The target is a bacterial DUF3846 domain-containing protein, possibly a single domain of it. The site is mostly loops, with some strand and helix, and mixes hydrophobic patches with several aspartates.

Target sequence: MRVLVVEPERRPEVREIDDSLKVMQEIVGGLIQPIYPFDDPVALVCNDEGKLMNLPANRGLRDKDGQFYDIVSGTFFLCGAPADSDHFTSLTPEQIEQYQERFCTPEMFWGMDGRIVCLPLEVD

The binder is an antibody Fv, numbered sequentially along its VH and VL chains.

Starting design: VH: QITLKESGPTLVKPTQTLTLTCTFSGFSLDLPVVALSWIRQPPGKALEWLALIAVGDQKRNNPSLKSRLTVTKDTSKNQVVLTMTNMDPVDTATYYCARTPAPRIFAYWGQGTLVTVSS VL: DIQMTQSPSSLSTSVGDRVTITCRASQGIGNGLAWYQQKPGKAPKLLIYEASRLQSGVASRFSGSGSGTDFTFTISSLQPEDVATYFCQQYRSRTFTFGQGTKLEIK

Here is the predicted structure of the unmutated complex.
């Protein structure tokens, strides 16, 4: 299945992967956790214990007003997750374009006065 | 055909531990998309999501019930077990198991089992 | 946790009438909302998900709308078999939460 893999400090990468738990766990580096922060039927699959394992902060999740509400730690991937399927599916070409644009700029995170600050990383 | 059925005691005394079993068929908990949740409904009140268990022993509990809940699975028997400690009369409810496919909706439910907590 | 508040808590109306039930989330949930029907002694039945998408096999008189924090569930023409309790559920956050329900009766 065709997915979008997002590594810390890297641009998104389109990848063809097997629809298998083993491959998904290898990508995220442990037990998977699907979350659904989008209105589209798209899953964000990350490491279930990423914060406990001190995996590097990767990308921030923002609401429609651009306000920051979560951080995804470690490598994650995006895949299709239609409501009527027992399996993850490939992203559509339109979804790949949309989410490549959304996650194209790596982000940097640090703590300031008891809160987390997020800035885009400059890339060449 | 997807089916789920709850089983366990219908009467529990205060302070005792409740153990409920969900027996399911027609799907596997080895699928990355699929989770099985426990949900309860006190008589005449709102539903409350309790916990889920998914592939690779992924587990998540409702924070409001924190350490009272334990969810385990036995994939060889197609069973999921909820354990809830220190039962109180306010825990009187119908307990459901429900399957959670993408995108996280509860399209498949067991019939529910009423658990009464009284002395 | 994201709190879900329904209005009204109960509603009595006539067959053929338009029914409207609202649900408000304590914070933005996008379209991550489902509507359920529950009849006495039965498990809930999923009607609508993604705020407005009709579940397969559900009658077209049921509909949903809204995004963000304010959502509406509508029955365009009430039928006798629609007597039930209706409730919303958000699934945007990692802790799923439900509205308290709206009991619908026929006059």

All structures and binding effects here are computed; none is measured.

Problem: VL Asn31 packs against target Asp39 and hydrogen-bonds with it. Would mutating it to Ile be expected to raise or lower binding?

Solution: Lower it sharply, most likely. No reliable bound structure emerges, plausibly because isoleucine lacks the amide that bonds to the target's backbone.

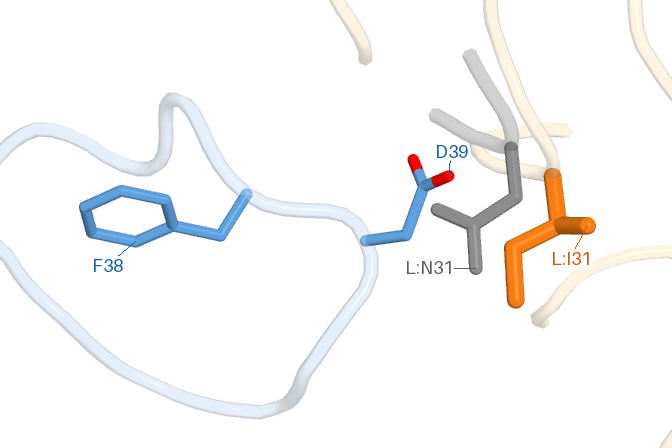
VL Asn31 to Ile near target Phe38 and Asp39, with the old side chain gray, the new one orange and target residues blue. Only one of the repeated predictions is pictured each time, with dashes for its possible hydrogen bonds; the text counts only contacts that most of the models share.

Problem: VH Pro101 only grazes target Ala83 and Ser85. Would the Pro101 to Arg variant be a stronger or weaker candidate?

Solution: Stronger, by prediction, and it becomes the current lead. Arg101 rests against target Ala83 and hydrogen-bonds to its backbone. That bond may help, as may relief from proline's rigidity.

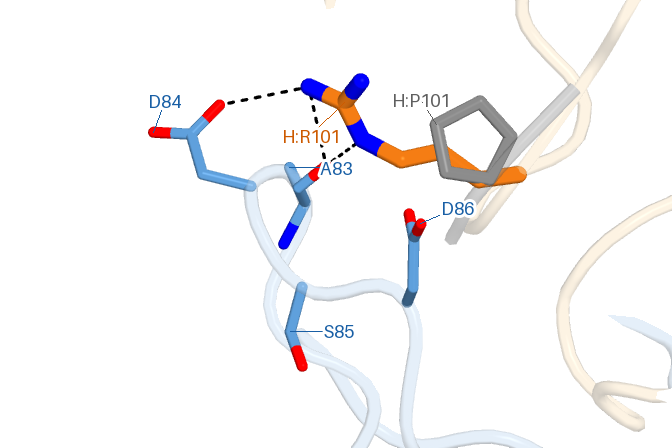
VH Pro101 to Arg, with target Ala83 through Asp86.

Problem: VL Arg92 forms a salt bridge with target Asp39 and hydrogen-bonds to the backbone of target Tyr36, Pro37 and Phe38. If it becomes Tyr, is binding predicted to drop?

Solution: Yes, steeply. The complex cannot be modelled with confidence. Tyrosine probably cannot replace arginine's positive charge and multiple hydrogen-bond donors.

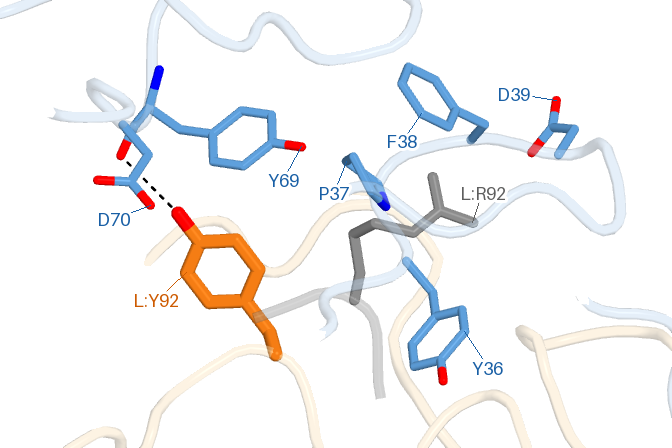
VL Arg92 to Tyr, with target Tyr36 through Asp39.

Problem: VH Pro103 lies against target Tyr36. Should Pro103 to Gly be considered a gain-of-binding variant?

Solution: Yes, it gains predicted binding and becomes the current lead. Gly103 hardly reaches Tyr36, but the backbones of VH Ala102 and Lys59 gain hydrogen bonds to target Tyr36 and Asp48, respectively. Glycine may let the CDR-H3 loop settle more favorably, despite some lost packing nearby.

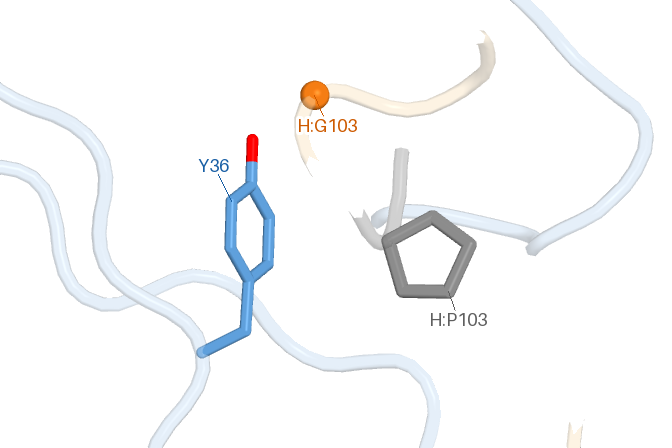
VH Pro103 to Gly near target Tyr36, with the old binder laid onto the new pose.

Problem: VH Gly103 just brushes target Tyr36. Does mutating it to Tyr do anything to binding?

Solution: Yes, it greatly weakens predicted binding. The tyrosine finds no lasting partner, and VH Gln58 and Lys59 lose their contacts with target Asp48. The bulky ring may shift how the binder sits.

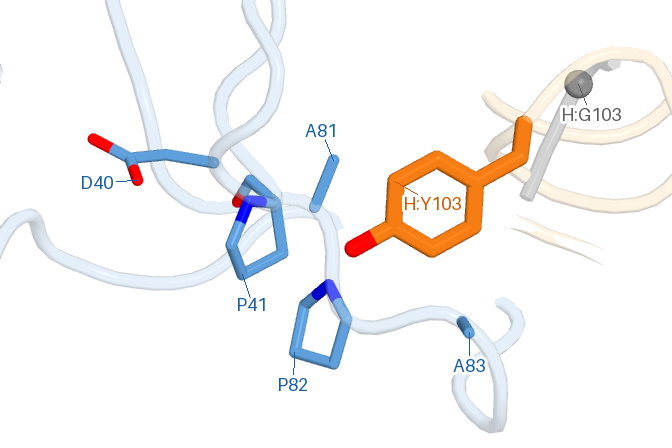
VH Gly103 to Tyr near target Pro41 and Ala81 through Ala83, with the old binder laid onto the new pose.

Problem: VH Gly56 skims target Gln25 and Leu31, and VL Gly30 skims target Asp39. Do Gly56 to Phe and Gly30 to Pro together undermine the current lead?

Solution: Yes, severely in the prediction, which yields no dependable pose. Crowding by the phenyl ring or backbone strain from proline could be responsible.

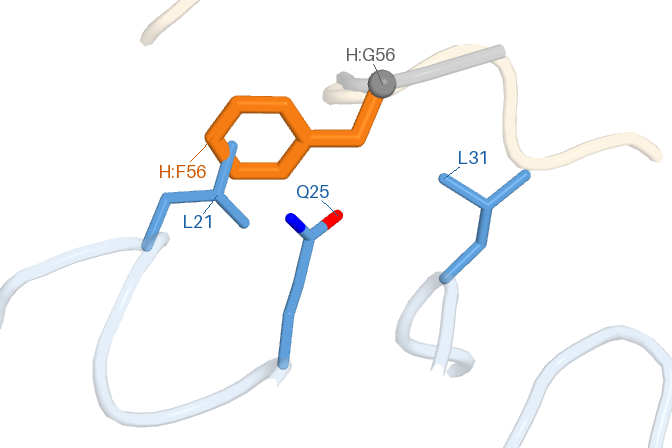
VH Gly56 to Phe, laid onto the earlier pose, with target Leu21, Gln25 and Leu31.

Problem: VH Ala102 touches target Ala83, and its backbone bonds to target Tyr36 and Asp86. VL Arg92 grips target Pro37 through Asp39. Would Ala102 to Val with Arg92 to Leu be expected to raise or lower binding?

Solution: Lower it greatly, most likely, with no convincing complex. Leucine cannot form the salt bridge, and branched valine may crowd its loop, but their effects cannot be separated.

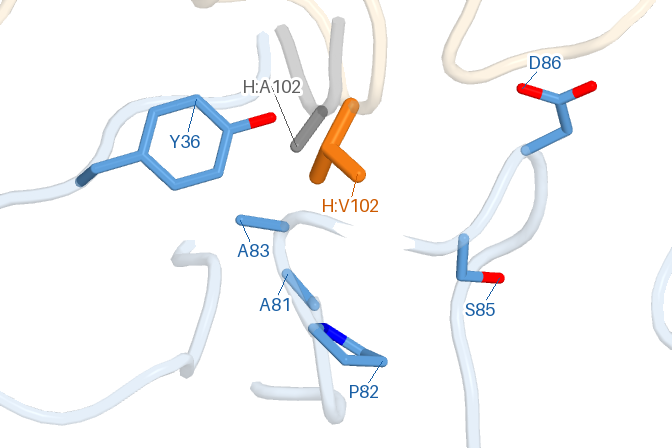
VH Ala102 to Val, with target Tyr36, Ala83 and Asp86.

Problem: VH Leu31 leans on target His87, while VH Ala102 contacts target Tyr36, Ala83 and Asp86. Would Leu31 to Asn with Ala102 to Ile make a stronger or weaker candidate?

Solution: Much weaker, by prediction. Asn31 bonds to the backbone of target Asp86. Ile102 packs against target Tyr36, Ala81 and Ala83 but loses its own bond to Asp86, and VH Val34, Gln58 and Lys59 lose contacts too. The local gains seem to cost the wider fit.

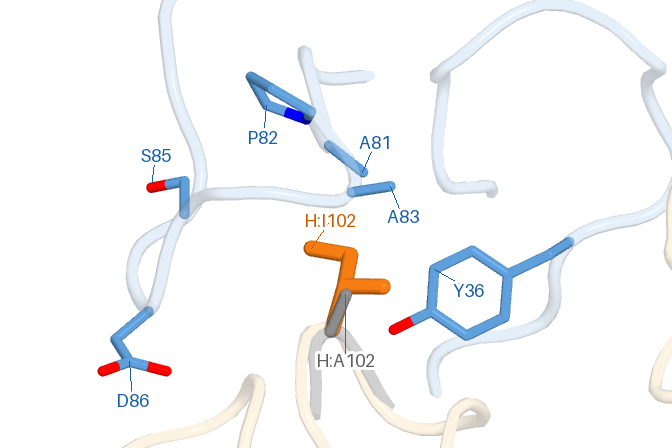
VH Ala102 to Ile, with target Tyr36, Ala81, Ala83 and Asp86.

Problem: VH Ala107 has no consistent contact with the target. If it becomes Asp, is binding predicted to drop?

Solution: Yes, a long way, and the bound arrangement becomes uncertain. Target contacts do not explain this; a charge at the base of CDR-H3 might disturb the loop.

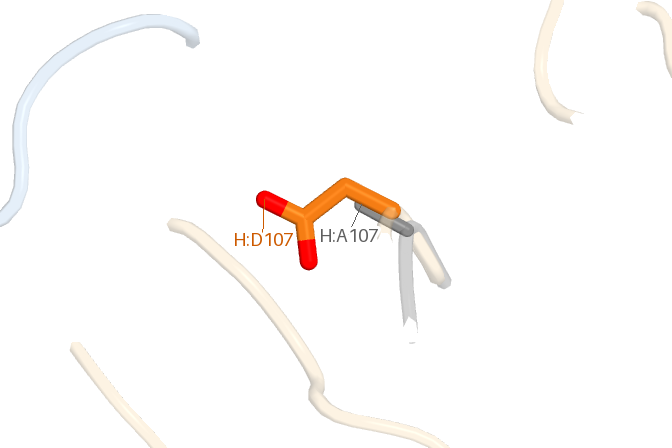
VH Ala107 to Asp, with no target residue close enough to draw.

Problem: VH Arg99 forms a salt bridge with target Asp86, which VH Thr100 scarcely reaches. Should mutating both to Tyr count as a gain of binding?

Solution: No, a large loss is predicted, without a trustworthy structure. Removing the charge pair is a likely cause, though two added rings could also distort the loop.

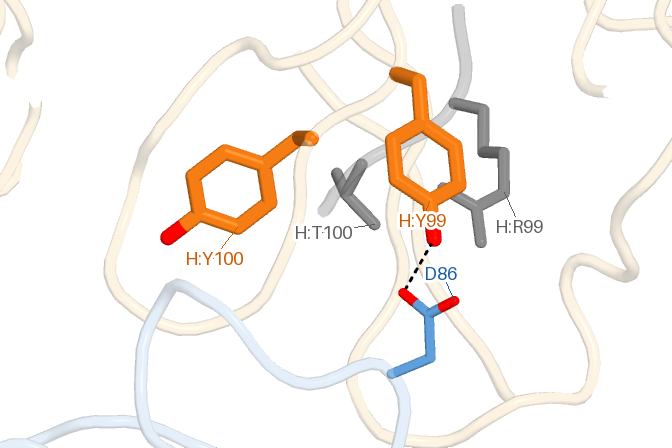
VH Arg99 to Tyr and Thr100 to Tyr, with target Asp86.

Problem: VH Gly103 makes only glancing contact with target Tyr36. Does Gly103 to Ala affect binding at all?

Solution: Yes, predicted binding falls sharply, and no clear pose emerges. Since one methyl group is enough, the loop may need a backbone shape or close fit that favors glycine.

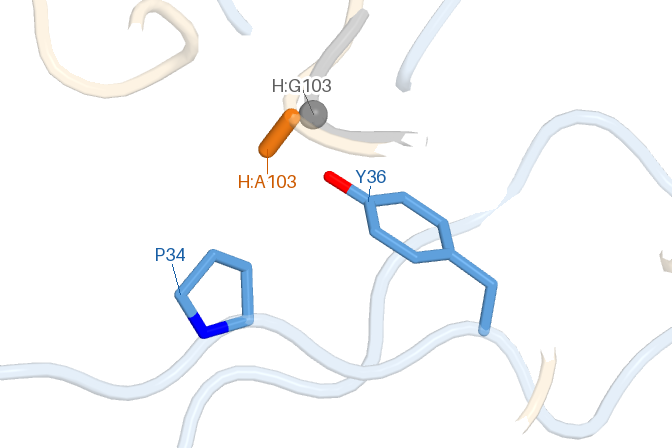
VH Gly103 to Ala, with target Pro34 and Tyr36.

Problem: VH Gly103 borders target Tyr36. VL Arg94 hydrogen-bonds to target Gln33 and pairs with target Asp70, close to the target's positive Lys51. Does Gly103 to Val with Arg94 to Tyr undermine the current lead?

Solution: Yes, heavily by prediction, leaving no reliable complex. The other replacements of Gly103 suggest that valine alone could account for this, so tyrosine's share is unknown.

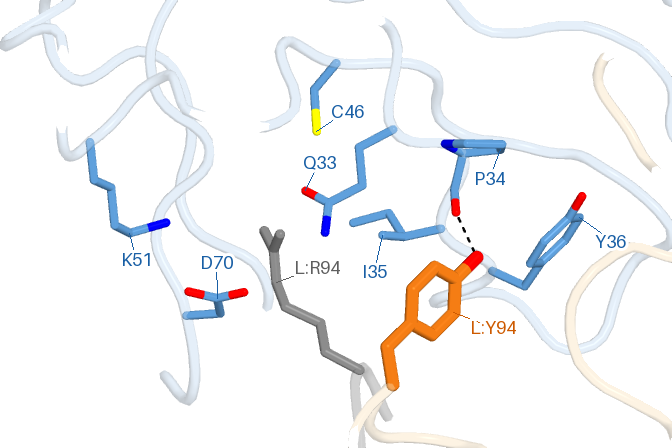
VL Arg94 to Tyr, with target Gln33, Ile35, Lys51 and Asp70.

Problem: VH Asp57 grazes target Leu31, and VL Glu50 rests on target Ala83. Would Asp57 to Tyr with Glu50 to Leu be expected to raise or lower binding?

Solution: Lower it, most likely. Tyr57 packs against target Ile32 and Pro34, and Leu50 keeps the Ala83 contact. VH Gly56 gains a backbone bond with target Ile32, but VH Gln58 and Lys59 lose their bonds to target Ile32 and Asp48. The rearranged contacts may be a poor trade, though neither mutation is tested alone.

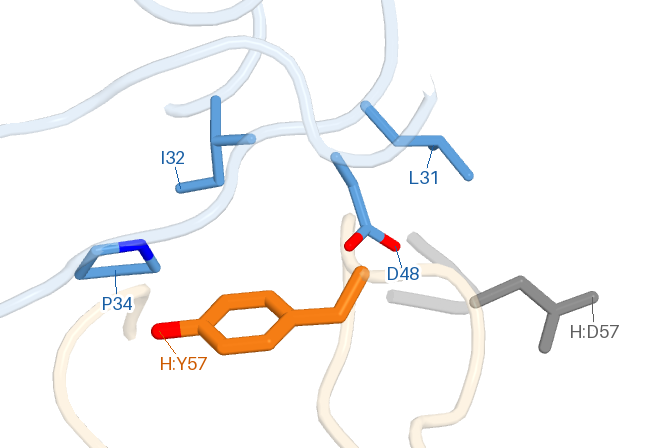
VH Asp57 to Tyr, with target Leu31, Ile32, Pro34 and Asp48.

Problem: VH Ala102 sits against target Ala83, its backbone bonded to target Tyr36 and Asp86. Would Ala102 to Leu make a stronger or weaker candidate?

Solution: Far weaker, by prediction, with no well-defined pose. This single mutation suggests that the position has little room for a larger side chain.

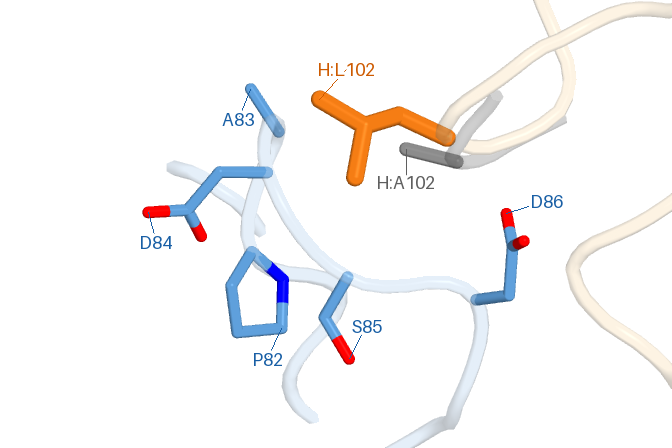
VH Ala102 to Leu, laid onto the earlier pose, with target Pro82 through Asp86.

Problem: VL Arg53 lightly touches target Asp84, while VL Arg94 engages target Gln33 and Asp70. With Arg53 to Met and Arg94 to His, is binding predicted to drop?

Solution: No, it is predicted to stay about level, and the current lead is kept. Met53 makes no stable contact, while His94 packs against target Ile35 and hydrogen-bonds to Asp70. These contacts, with less repulsion from target Lys51, may offset the lost salt bridge.

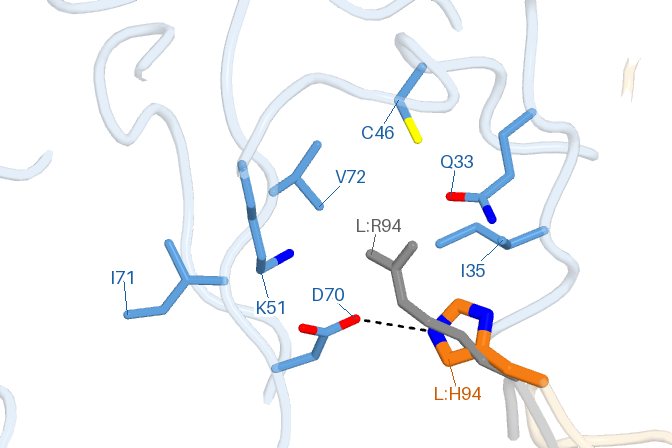
VL Arg94 to His, with target Gln33, Ile35, Lys51 and Asp70.

Problem: VH Arg104 lies against target Tyr36 and bonds to the backbone of target Ala81. VL Arg92 holds target Pro37 through Asp39. Is Arg104 to Leu with Arg92 to Ile a gain-of-binding variant?

Solution: No, predicted binding is far poorer, and the binder cannot be placed with confidence. Neither new side chain offers charge or hydrogen bonds. The earlier Arg92 to Tyr variant suggests that losing Arg92 could be enough.

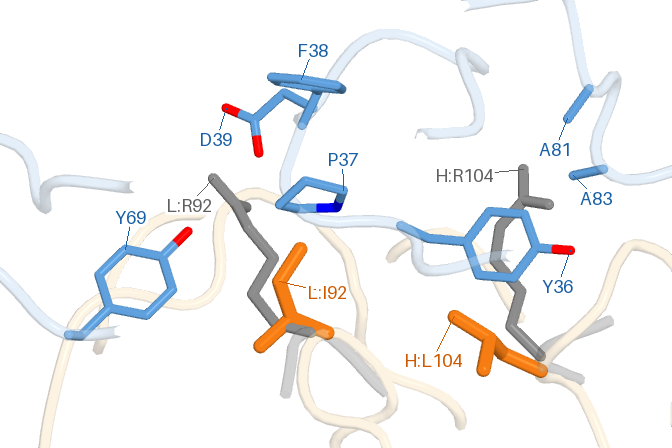
VL Arg92 to Ile and VH Arg104 to Leu, laid onto the earlier pose, with target Tyr36 through Asp39 and Ala81.

Problem: VH Val33 packs against target Asp86, His87 and Phe88. VH Arg101 touches target Asp84 and bonds to the backbone of target Ala83. Does Val33 to Ala with Arg101 to Gly do anything to binding?

Solution: Yes, it strengthens predicted binding, and the variant becomes the current lead. Ala33 keeps the His87 and Phe88 contacts, while Gly101 just brushes target Ser85. VH Pro32 gains packing with target Leu21, and VH Ala102 with target Ala81 and Phe88, although VH Gln58 and Lys59 lose hydrogen bonds. Smaller side chains may let their neighbors sit closer, but neither mutation can be credited alone.

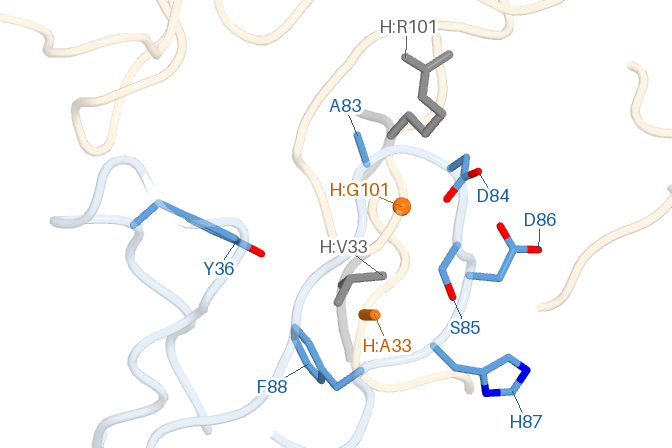
VH Val33 to Ala and Arg101 to Gly, with target Tyr36 and Ala83 through Phe88.

The best design overall carries VH Val33 to Ala, Pro101 to Gly and Pro103 to Gly, with VL unchanged. It is predicted to bind far better than the start, and its modelled interface is moderately confident.

Final design: VH: QITLKESGPTLVKPTQTLTLTCTFSGFSLDLPAVALSWIRQPPGKALEWLALIAVGDQKRNNPSLKSRLTVTKDTSKNQVVLTMTNMDPVDTATYYCARTGAGRIFAYWGQGTLVTVSS VL: DIQMTQSPSSLSTSVGDRVTITCRASQGIGNGLAWYQQKPGKAPKLLIYEASRLQSGVASRFSGSGSGTDFTFTISSLQPEDVATYFCQQYRSRTFTFGQGTKLEIK

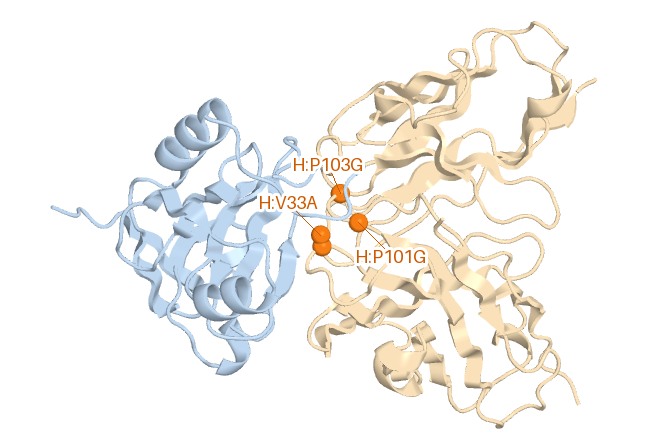
The final complex, with the target pale blue, the binder pale orange and side chains that differ from the start as orange spheres.

The predictions favor polar partners for the target's aspartates: VL Asn31 and Arg92 for Asp39, VH Arg99 for Asp86, and VL Arg94 for Asp70, where histidine also seems tolerated. Alongside these, nonpolar VH Leu31, Pro32, Ala33 and Val55 cover target Leu21, Met24, His87 and Phe88, while VH Arg104 lies against target Tyr36.

At the tip of CDR-H3, they favor small residues, with VH Gly101 and Gly103 flanking an Ala102 whose backbone bonds to the target. They argue against enlarging VH Ala102 or Gly103, putting an acid at VH Ala107, or trading the partners of target Asp39 for hydrophobic side chains.